# Sequence changes in a minibinder against a DUF86 domain-containing protein

## The starting design and its site

The target was a bacterial DUF86 domain-containing protein, possibly shown here as one domain of a longer chain.

Target sequence: MSQHLNKHFNDLSTALKDLHKALLMLEAKKMEQSLGRKISPYELLHASLNDANLAWLRVMSELIVNLDTVIDETPTLSAQEANRISSEVLEMLEKPPGLIATDFWTRYSEYLGSNPDIIVLHSKVKKTLDSLRPRN

The starting design was a 76-residue helical minibinder.

Starting binder sequence: MELTKREFDLYRLLMKLSAGRFPPDDPNREEKREKLEEGFKLVLEISLERPDSSVKEIKQSEEFEEVKEIFEEAKQ

Here is the predicted structure of the unmutated complex.
Amino acid sequence: MSQHLNKHFNDLSTALKDLHKALLMLEAKKMEQSLGRKISPYELLHASLNDANLAWLRVMSELIVNLDTVIDETPTLSAQEANRISSEVLEMLEKPPGLIATDFWTRYSEYLGSNPDIIVLHSKVKKTLDSLRPRN
Amino acid sequence: MELTKREFDLYRLLMKLSAGRFPPDDPNREEKREKLEEGFKLVLEISLERPDSSVKEIKQSEEFEEVKEIFEEAKQ
């Protein structure tokens, strides 16, 4: 039981990291185009702290680190934890109900609507979530 | 630009560690920003001194205790 869930949590972490990597690299490319030069990893980090245009991705970085911490510190992951984490990921990656849009969804939905690589990575995260929430 | 998997892991860790916003009217904003910068440089220095260590191993290292102190001080 727990080895099955641990594998699915690791698969989810990997899928989220792949998605985050793609989004961060797209934002970095936009920044390089705007500046007319390449930037270093340090410059990207510094801008992410100070530039609201990059701050929207911070919530995803936090979620990924928190997920990895749970995996590392919880030897026996439960179905209840799987449901809680699945809900947090879905809440981040899907349109919020009502009229209130998060900063993340505002920026993420633009990529999801126009970028085939992001669409594929989004689908991979959702497939991983289906594995955490078993169906008959 | 191209980052390695390890560099992405470091990026995510640093974004998590710096989550503690300073209000715009915080009288110590610039001092706190300088402490965050000090912490960032120290994490990068540790990563260079431990090129074979994963980010998880860096977080558990004795050298990382100074990083924790710096980020905790910056939040005050």

The binder's first helix lay at the centre of the interface. Its Phe8 and Tyr11 met target residues His20, Lys21 and Leu24, while its Met15 sat among target Leu45, Ser48, Leu49, Arg58 and Ser61. At the binder's N-terminus, Met1 and Leu3 rested on target Met25 and Pro41. From the second helix, binder Phe40 met target Leu45 and Leu49, and binder Leu44 met target Tyr42.

Both the complexes and the verdicts on binding were computed, from modelled structures and the scoring of their interfaces; nothing was measured. Each round was compared with the incumbent, the best design up to that point.

## Arg12Tyr and Met15His

Both mutations fell in helix 1. Arg12 hydrogen-bonded to target His20 and to the backbone of target Lys17, and also touched target Ser61 and Ile64. Met15 contacted target Leu45, Ser48, Leu49, Arg58 and Ser61.

Provided Arg12Tyr and Met15His were present, the binder's hold on the target was predicted to tighten, and the pair was carried forward. Tyr12 kept its contacts with target Lys17, His20 and Ile64 and a hydrogen bond to His20. His15 gained a hydrogen bond to target Ser48. One likely factor is that Tyr12 no longer set a positive charge beside target Lys17.

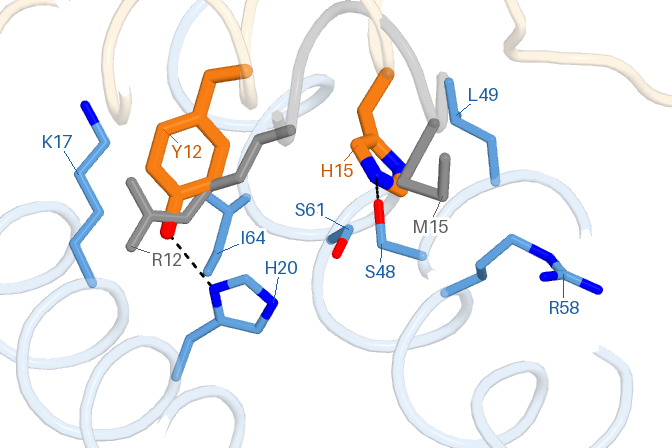
Close-up of Arg12Tyr and Met15His, with the old side chains gray, the new ones orange and target residues, including Lys17, His20, Ser48 and Arg58, blue. Only one of the repeated predictions is pictured each time, with dashes for its possible hydrogen bonds; the text goes by what most predictions agree on, which may be fewer bonds.

## Glu7Ile and Leu14Ile

In helix 1, Glu7 touched target Pro41 and Leu14 touched target Leu45.

The affinity of the Glu7Ile and Leu14Ile variant was predicted to sink below the incumbent's, so neither mutation was kept. Ile7 met target Tyr42 instead of Pro41, and Ile14 reached target Leu49 as well as Leu45. The contacts did not account for the loss.

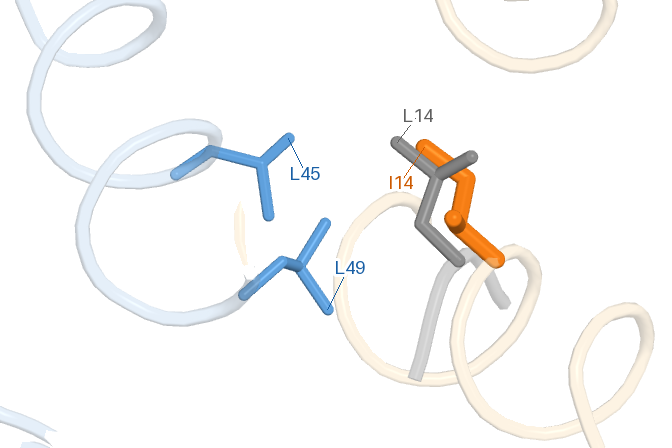
Close-up of Leu14Ile beside target Leu45 and Leu49.

## Leu14Pro and Phe40Ser

Leu14 again lay against target Leu45. Phe40, in helix 2, touched target Leu45, His46 and Leu49.

For Leu14Pro with Phe40Ser, predicted binding deteriorated greatly relative to the incumbent, which stayed in place. The model could no longer place either side chain with confidence. Proline fits poorly within a helix, and serine is much smaller than phenylalanine, so either change may have contributed.

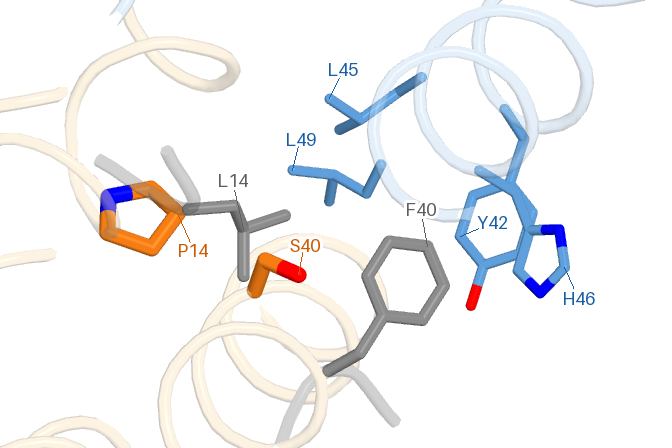
Close-up of Phe40Ser and Leu14Pro near target Tyr42, Leu45, His46 and Leu49.

## Leu44Val

Leu44, in helix 2, touched target Tyr42. This mutation was made alone.

With Leu44Val, the predicted hold of the binder on the target tightened, and Val44 joined the incumbent. The smaller side chain still met target Tyr42. With the listed contact unchanged, the contacts did not show where the gain arose.

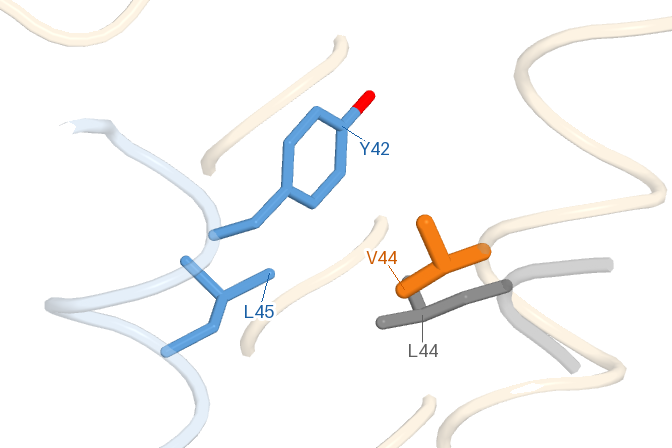
Close-up of Leu44Val near target Tyr42 and Leu45.

## Met1Ala and Leu10Ile

Met1, in the N-terminal loop, touched target Ala28, Ile39, Ser40 and Pro41. Leu10, in helix 1, made only slight contact with target Tyr42 and Leu45.

Provided Met1Ala and Leu10Ile were present, the binder's hold was predicted to loosen severely, and both were dropped. Ala1 kept only target Ile39 as a packing partner, though its backbone hydrogen-bonded to target Glu32. Ile10 grazed target Leu45 alone. Alanine's small size probably cost the binder nonpolar contact at its N-terminus, but the pair was not separated.

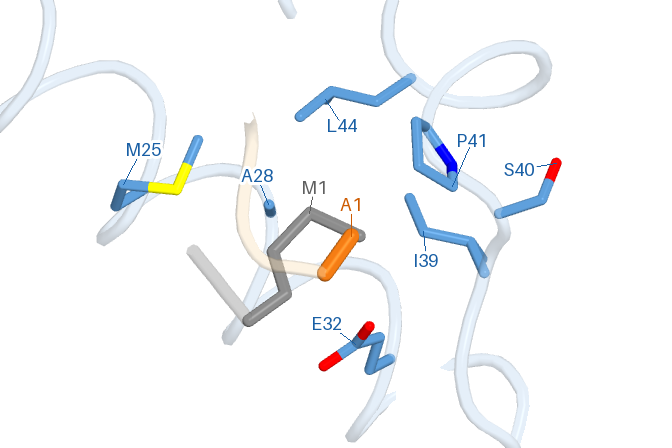
Close-up of Met1Ala among target Met25, Ala28, Glu32, Ile39, Ser40, Pro41 and Leu44.

## Arg21Tyr and Leu48Trp

Arg21, in a loop, had no lasting contact with the target. Leu48, in helix 2, touched target Tyr42.

The affinity of the Arg21Tyr and Leu48Trp variant was predicted to fall below the incumbent's, and the incumbent stood. Tyr21 also found no steady partner, and Trp48 made only marginal contact with target Tyr42. The bulk of tryptophan may have suited this spot poorly.

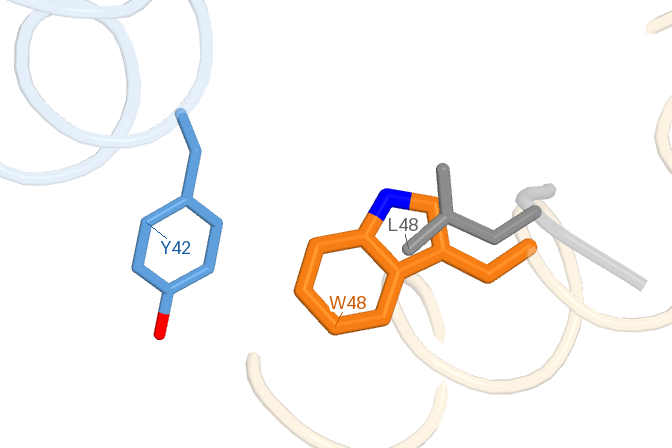
Close-up of Leu48Trp beside target Tyr42.

## Ser18Met

Ser18, near the end of helix 1, lay at the margin of contact with target Leu49.

For Ser18Met, predicted binding deteriorated relative to the incumbent, so Ser18 was retained. Met18 made fuller contact with target Leu49, yet this did not help. Nothing in the contacts explained why.

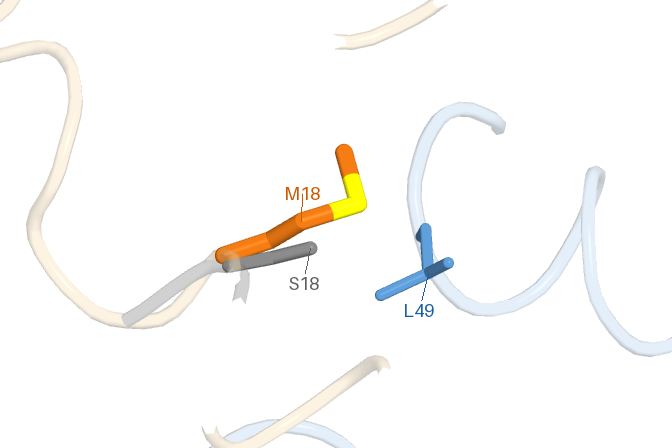
Close-up of Ser18Met beside target Leu49.

## Phe8Met and Tyr11Asn

Both positions were in helix 1. Phe8 touched target Lys21. Tyr11 hydrogen-bonded to target His20 and Ser61 and also contacted target Leu24, Leu45 and Ser48.

With Phe8Met and Tyr11Asn, the binder's predicted hold on the target tightened, and both mutations were carried forward. Met8 met target His20, Lys21 and Leu24. Asn11 had fewer partners, but touched target Leu45 and hydrogen-bonded to target Ser48. Binder Glu2 also formed a salt bridge with target Lys21, a favorable pairing of opposite charges that may have contributed. The two mutations' shares remained unresolved.

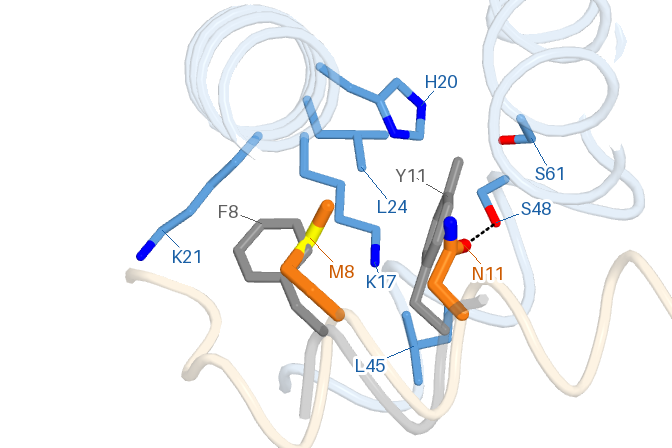
Close-up of Tyr11Asn and Phe8Met near target residues including His20, Lys21, Leu24, Leu45 and Ser48.

## Leu36Phe and Glu45Arg

Both residues sat in helix 2, without steady contact with the target.

Provided Leu36Phe and Glu45Arg were present, the binder's hold was predicted to stay about the same, and the incumbent was kept. Neither Phe36 nor Arg45 gained a lasting target contact, which fits the flat result.

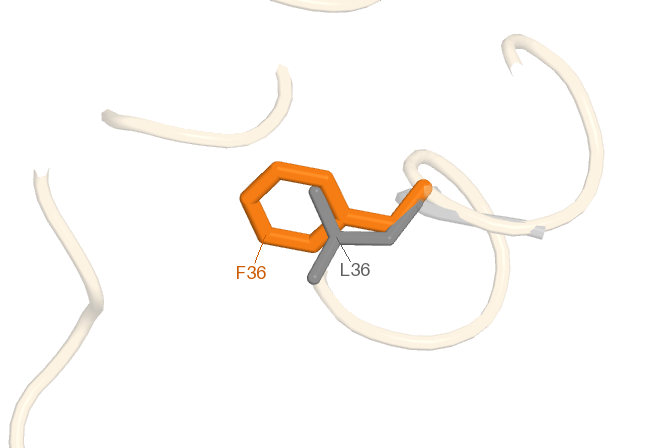
Close-up of Leu36Phe, with no target residue close enough to be drawn.

## Met8Arg and His15Phe

Met8 touched target His20, Lys21 and Leu24. His15 hydrogen-bonded to target Ser48 and contacted target Leu49, Arg58 and Ser61.

The affinity of the Met8Arg and His15Phe variant was predicted to sink below the incumbent's, and neither mutation was adopted. Arg8 kept only target Lys21, a neighbor of like charge. Phe15 reached target Val65 but lost the hydrogen bond to Ser48. Repulsion at target Lys21 was a plausible cost, though the pair left its weight uncertain.

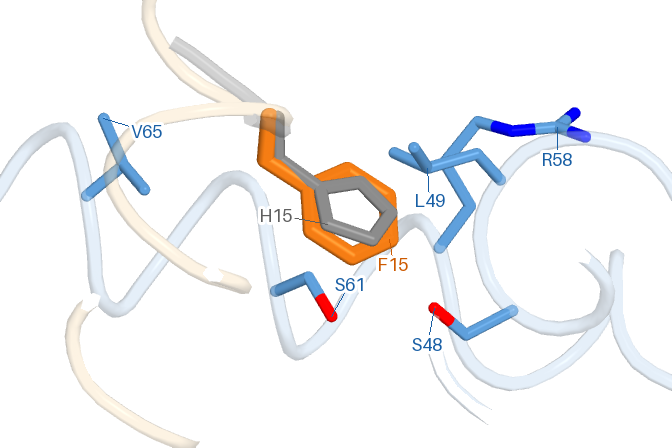
Close-up of His15Phe near target Ser48, Leu49, Arg58, Ser61 and Val65.

## His15Met and Ser18Thr

His15 had the same contacts as before, including the hydrogen bond to target Ser48. Ser18 just reached target Leu49.

For His15Met with Ser18Thr, predicted binding deteriorated relative to the incumbent, which was left unchanged. Met15 met target Leu49, Ser61 and Val65, without the contact with target Arg58 or the hydrogen bond to Ser48. Thr18 remained at the edge of target Leu49. Loss of the polar link at position 15 may have mattered.

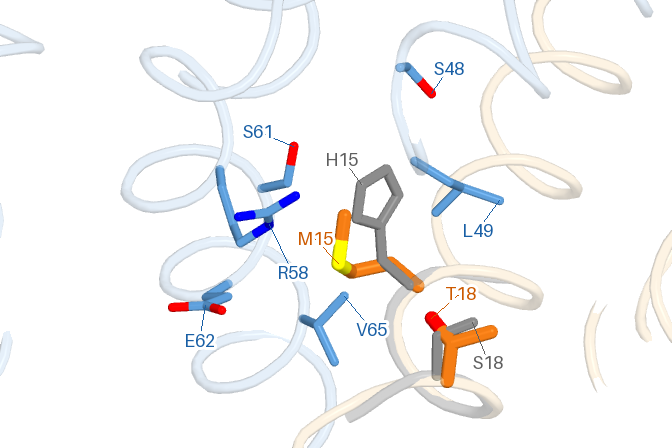
Close-up of His15Met and Ser18Thr near target residues including Ser48, Leu49, Arg58 and Val65.

## Tyr12Val and His15Met

Tyr12 hydrogen-bonded to target His20 and touched target Lys17, Ile64 and Val65. His15 still hydrogen-bonded to target Ser48.

With Tyr12Val and His15Met, the binder's predicted hold on the target loosened, so both were set aside. Val12 made only faint contact with target Lys17, Ile64, Val65 and Asp68, while Met15 kept target Ser61 and Val65. Binder Lys16 gained salt bridges with target Asp68 and Asp72, but these did not rescue the design. Valine, smaller and nonpolar, could not replace tyrosine's hydrogen bond.

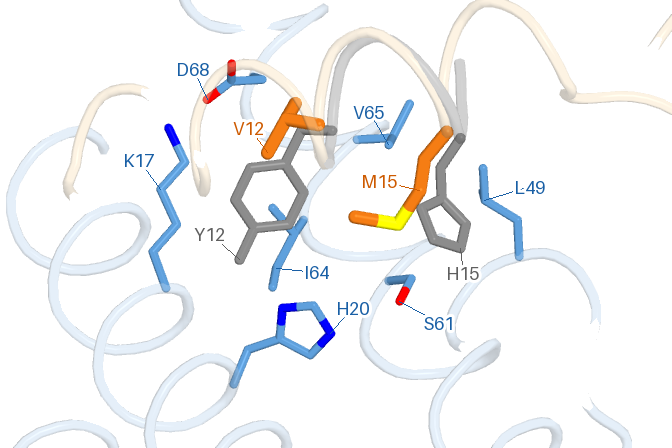
Close-up of Tyr12Val and His15Met near target residues including Lys17, His20, Ile64 and Val65.

## Asn11Tyr and Lys16Val

Asn11 touched target Leu45 and hydrogen-bonded to target Ser48. Lys16, also in helix 1, met target Val65 and hydrogen-bonded to target Thr69.

Provided Asn11Tyr and Lys16Val were present, the binder's hold was predicted to loosen greatly, and the incumbent remained. Tyr11 spread over target His20, Leu45, Ser48, Leu49 and Ser61, and hydrogen-bonded to Ser61. Val16 kept target Val65 but lost the link to Thr69, and binder His15 lost its hydrogen bond to target Ser48. The lost polar links may have outweighed the added contacts.

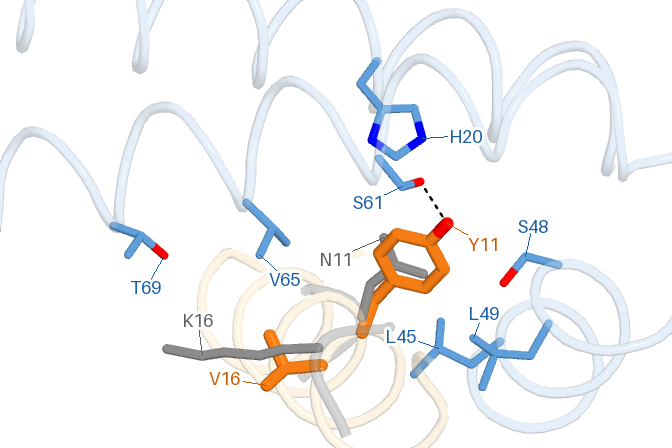
Close-up of Asn11Tyr and Lys16Val near target residues including His20, Ser48, Ser61, Val65 and Thr69.

## Glu73Gln

Glu73, in helix 4, had no steady target contact.

The affinity of the Glu73Gln variant was predicted to stay about level with the incumbent's, and Glu73 was kept. Gln73 likewise met nothing on the target, so removing the charge probably had little to act on there.

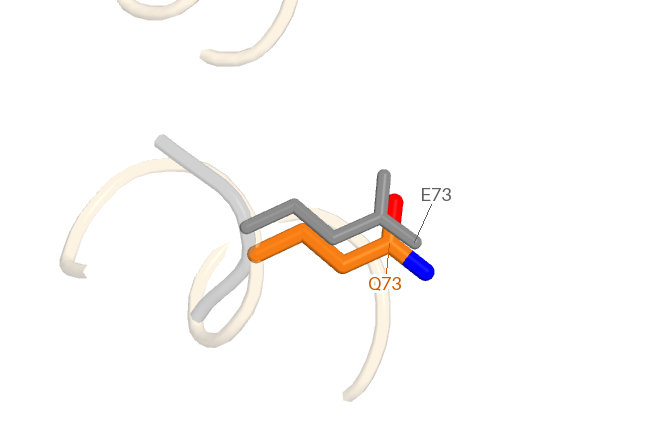
Close-up of Glu73Gln, with no target residue close enough to be drawn.

## Leu48Glu

Leu48, in helix 2, touched target Tyr42.

For Leu48Glu, predicted binding was about the same as the incumbent's, and the mutation was not carried forward. Glu48 still met target Tyr42, which suggests that this position tolerates a charged side chain.

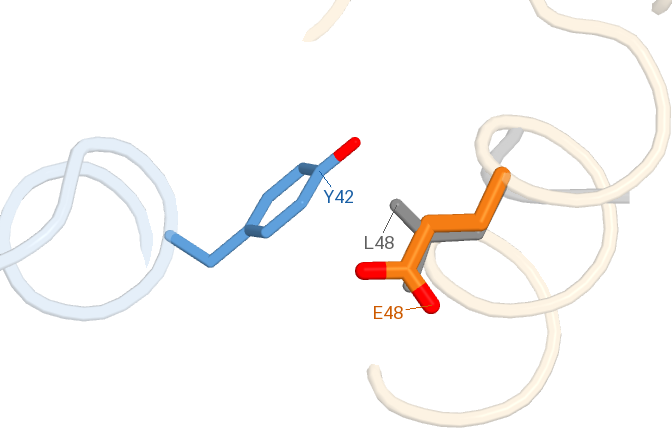
Close-up of Leu48Glu beside target Tyr42.

## Lys41Asn

Lys41, in helix 2, had no steady partner on the target.

With Lys41Asn, the binder's predicted hold on the target was essentially unchanged, and Lys41 stayed. Asn41 also made no lasting contact. Binder Leu14 lost its contact with target Leu49, without visible consequence for the prediction.

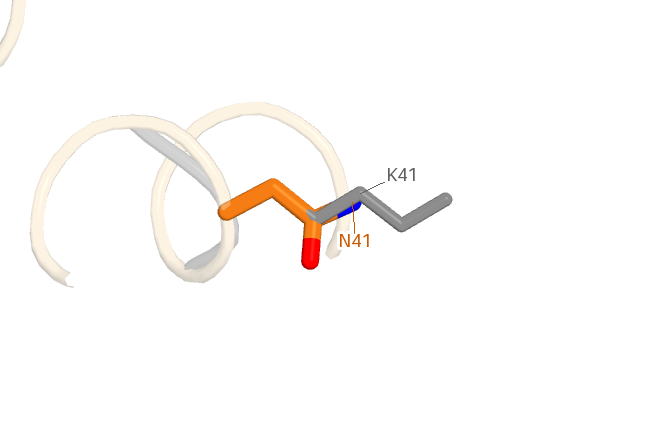
Close-up of Lys41Asn, with no target residue close enough to be drawn.

## Tyr12Ala and Leu14Phe

Tyr12 retained its hydrogen bond to target His20 and its contacts with target Lys17, Ile64 and Val65. Leu14 touched target Leu45 and Leu49.

Provided Tyr12Ala and Leu14Phe were present, the binder's hold was predicted to loosen greatly, and neither was accepted. Ala12 barely reached target Val65, whereas Phe14 kept both leucines. The small alanine probably left much of tyrosine's contact unfilled, although the effect of Phe14 was not isolated.

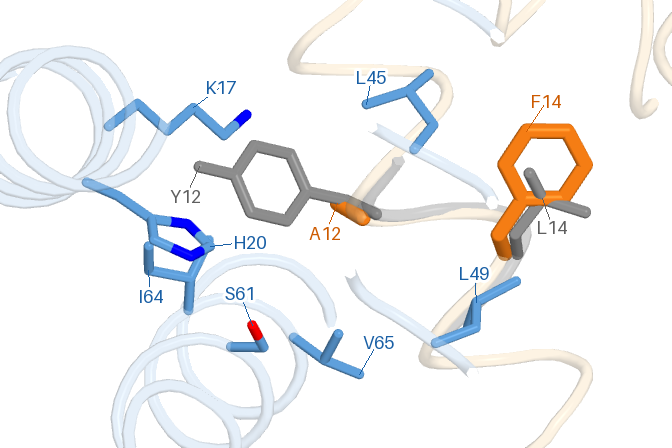
Close-up of Tyr12Ala and Leu14Phe near target residues including His20, Leu45, Leu49 and Val65.

## The best design

The overall best was the incumbent carrying Arg12Tyr, Met15His, Leu44Val, Phe8Met and Tyr11Asn. Its predicted binding was far better than that of the starting design.

Final binder sequence: MELTKREMDLNYLLHKLSAGRFPPDDPNREEKREKLEEGFKLVVEISLERPDSSVKEIKQSEEFEEVKEIFEEAKQ

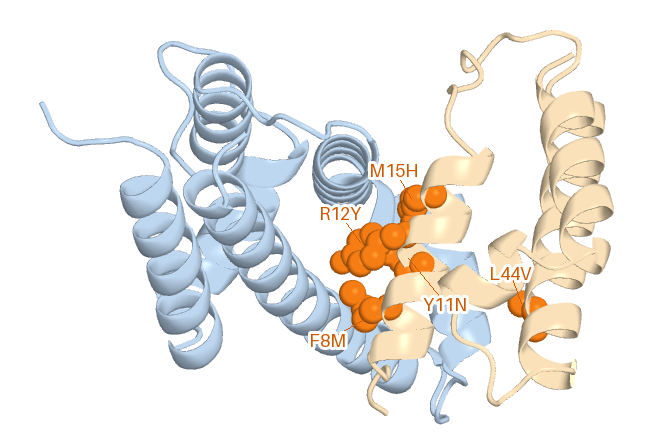
The whole final complex, with the target pale blue, the binder pale orange and the side chains that differ from the start shown as orange spheres.

## What this target wants from a binder

The predictions favored a first helix that mixed nonpolar contact with well-placed polar groups. At position 12, tyrosine suited target Lys17, His20, Ile64 and Val65; designs with arginine, valine or alanine there ranked lower, though always alongside a second change. At position 15, histidine was favored over methionine and phenylalanine, with the same reservation. Its hydrogen bond to target Ser48 is the likeliest reason.

Position 8 favored a flexible nonpolar methionine; a positive charge facing target Lys21 is best avoided. Asparagine at position 11 and lysine at position 16 offered polar links to target Ser48 and Thr69, but neither was tested alone in the final setting. Leucine at position 14 and phenylalanine at position 40 supplied nonpolar contact with target Leu45 and Leu49. Proline at 14 and serine at 40 failed together, and should be avoided.

At the N-terminus, the predictions favored a large nonpolar residue at position 1, near target Met25 and Pro41, and a negative charge at position 2 to pair with target Lys21. Against target Tyr42, valine at position 44 beat leucine in a direct comparison, while position 48 accepted leucine or glutamate.

More contact was not reliably better: Ser18Met, tested alone, gained contact and still ranked lower. Changes at positions 41 and 73, away from the target, made little difference, so the predictions favor spending effort on the first helix and its immediate neighbors.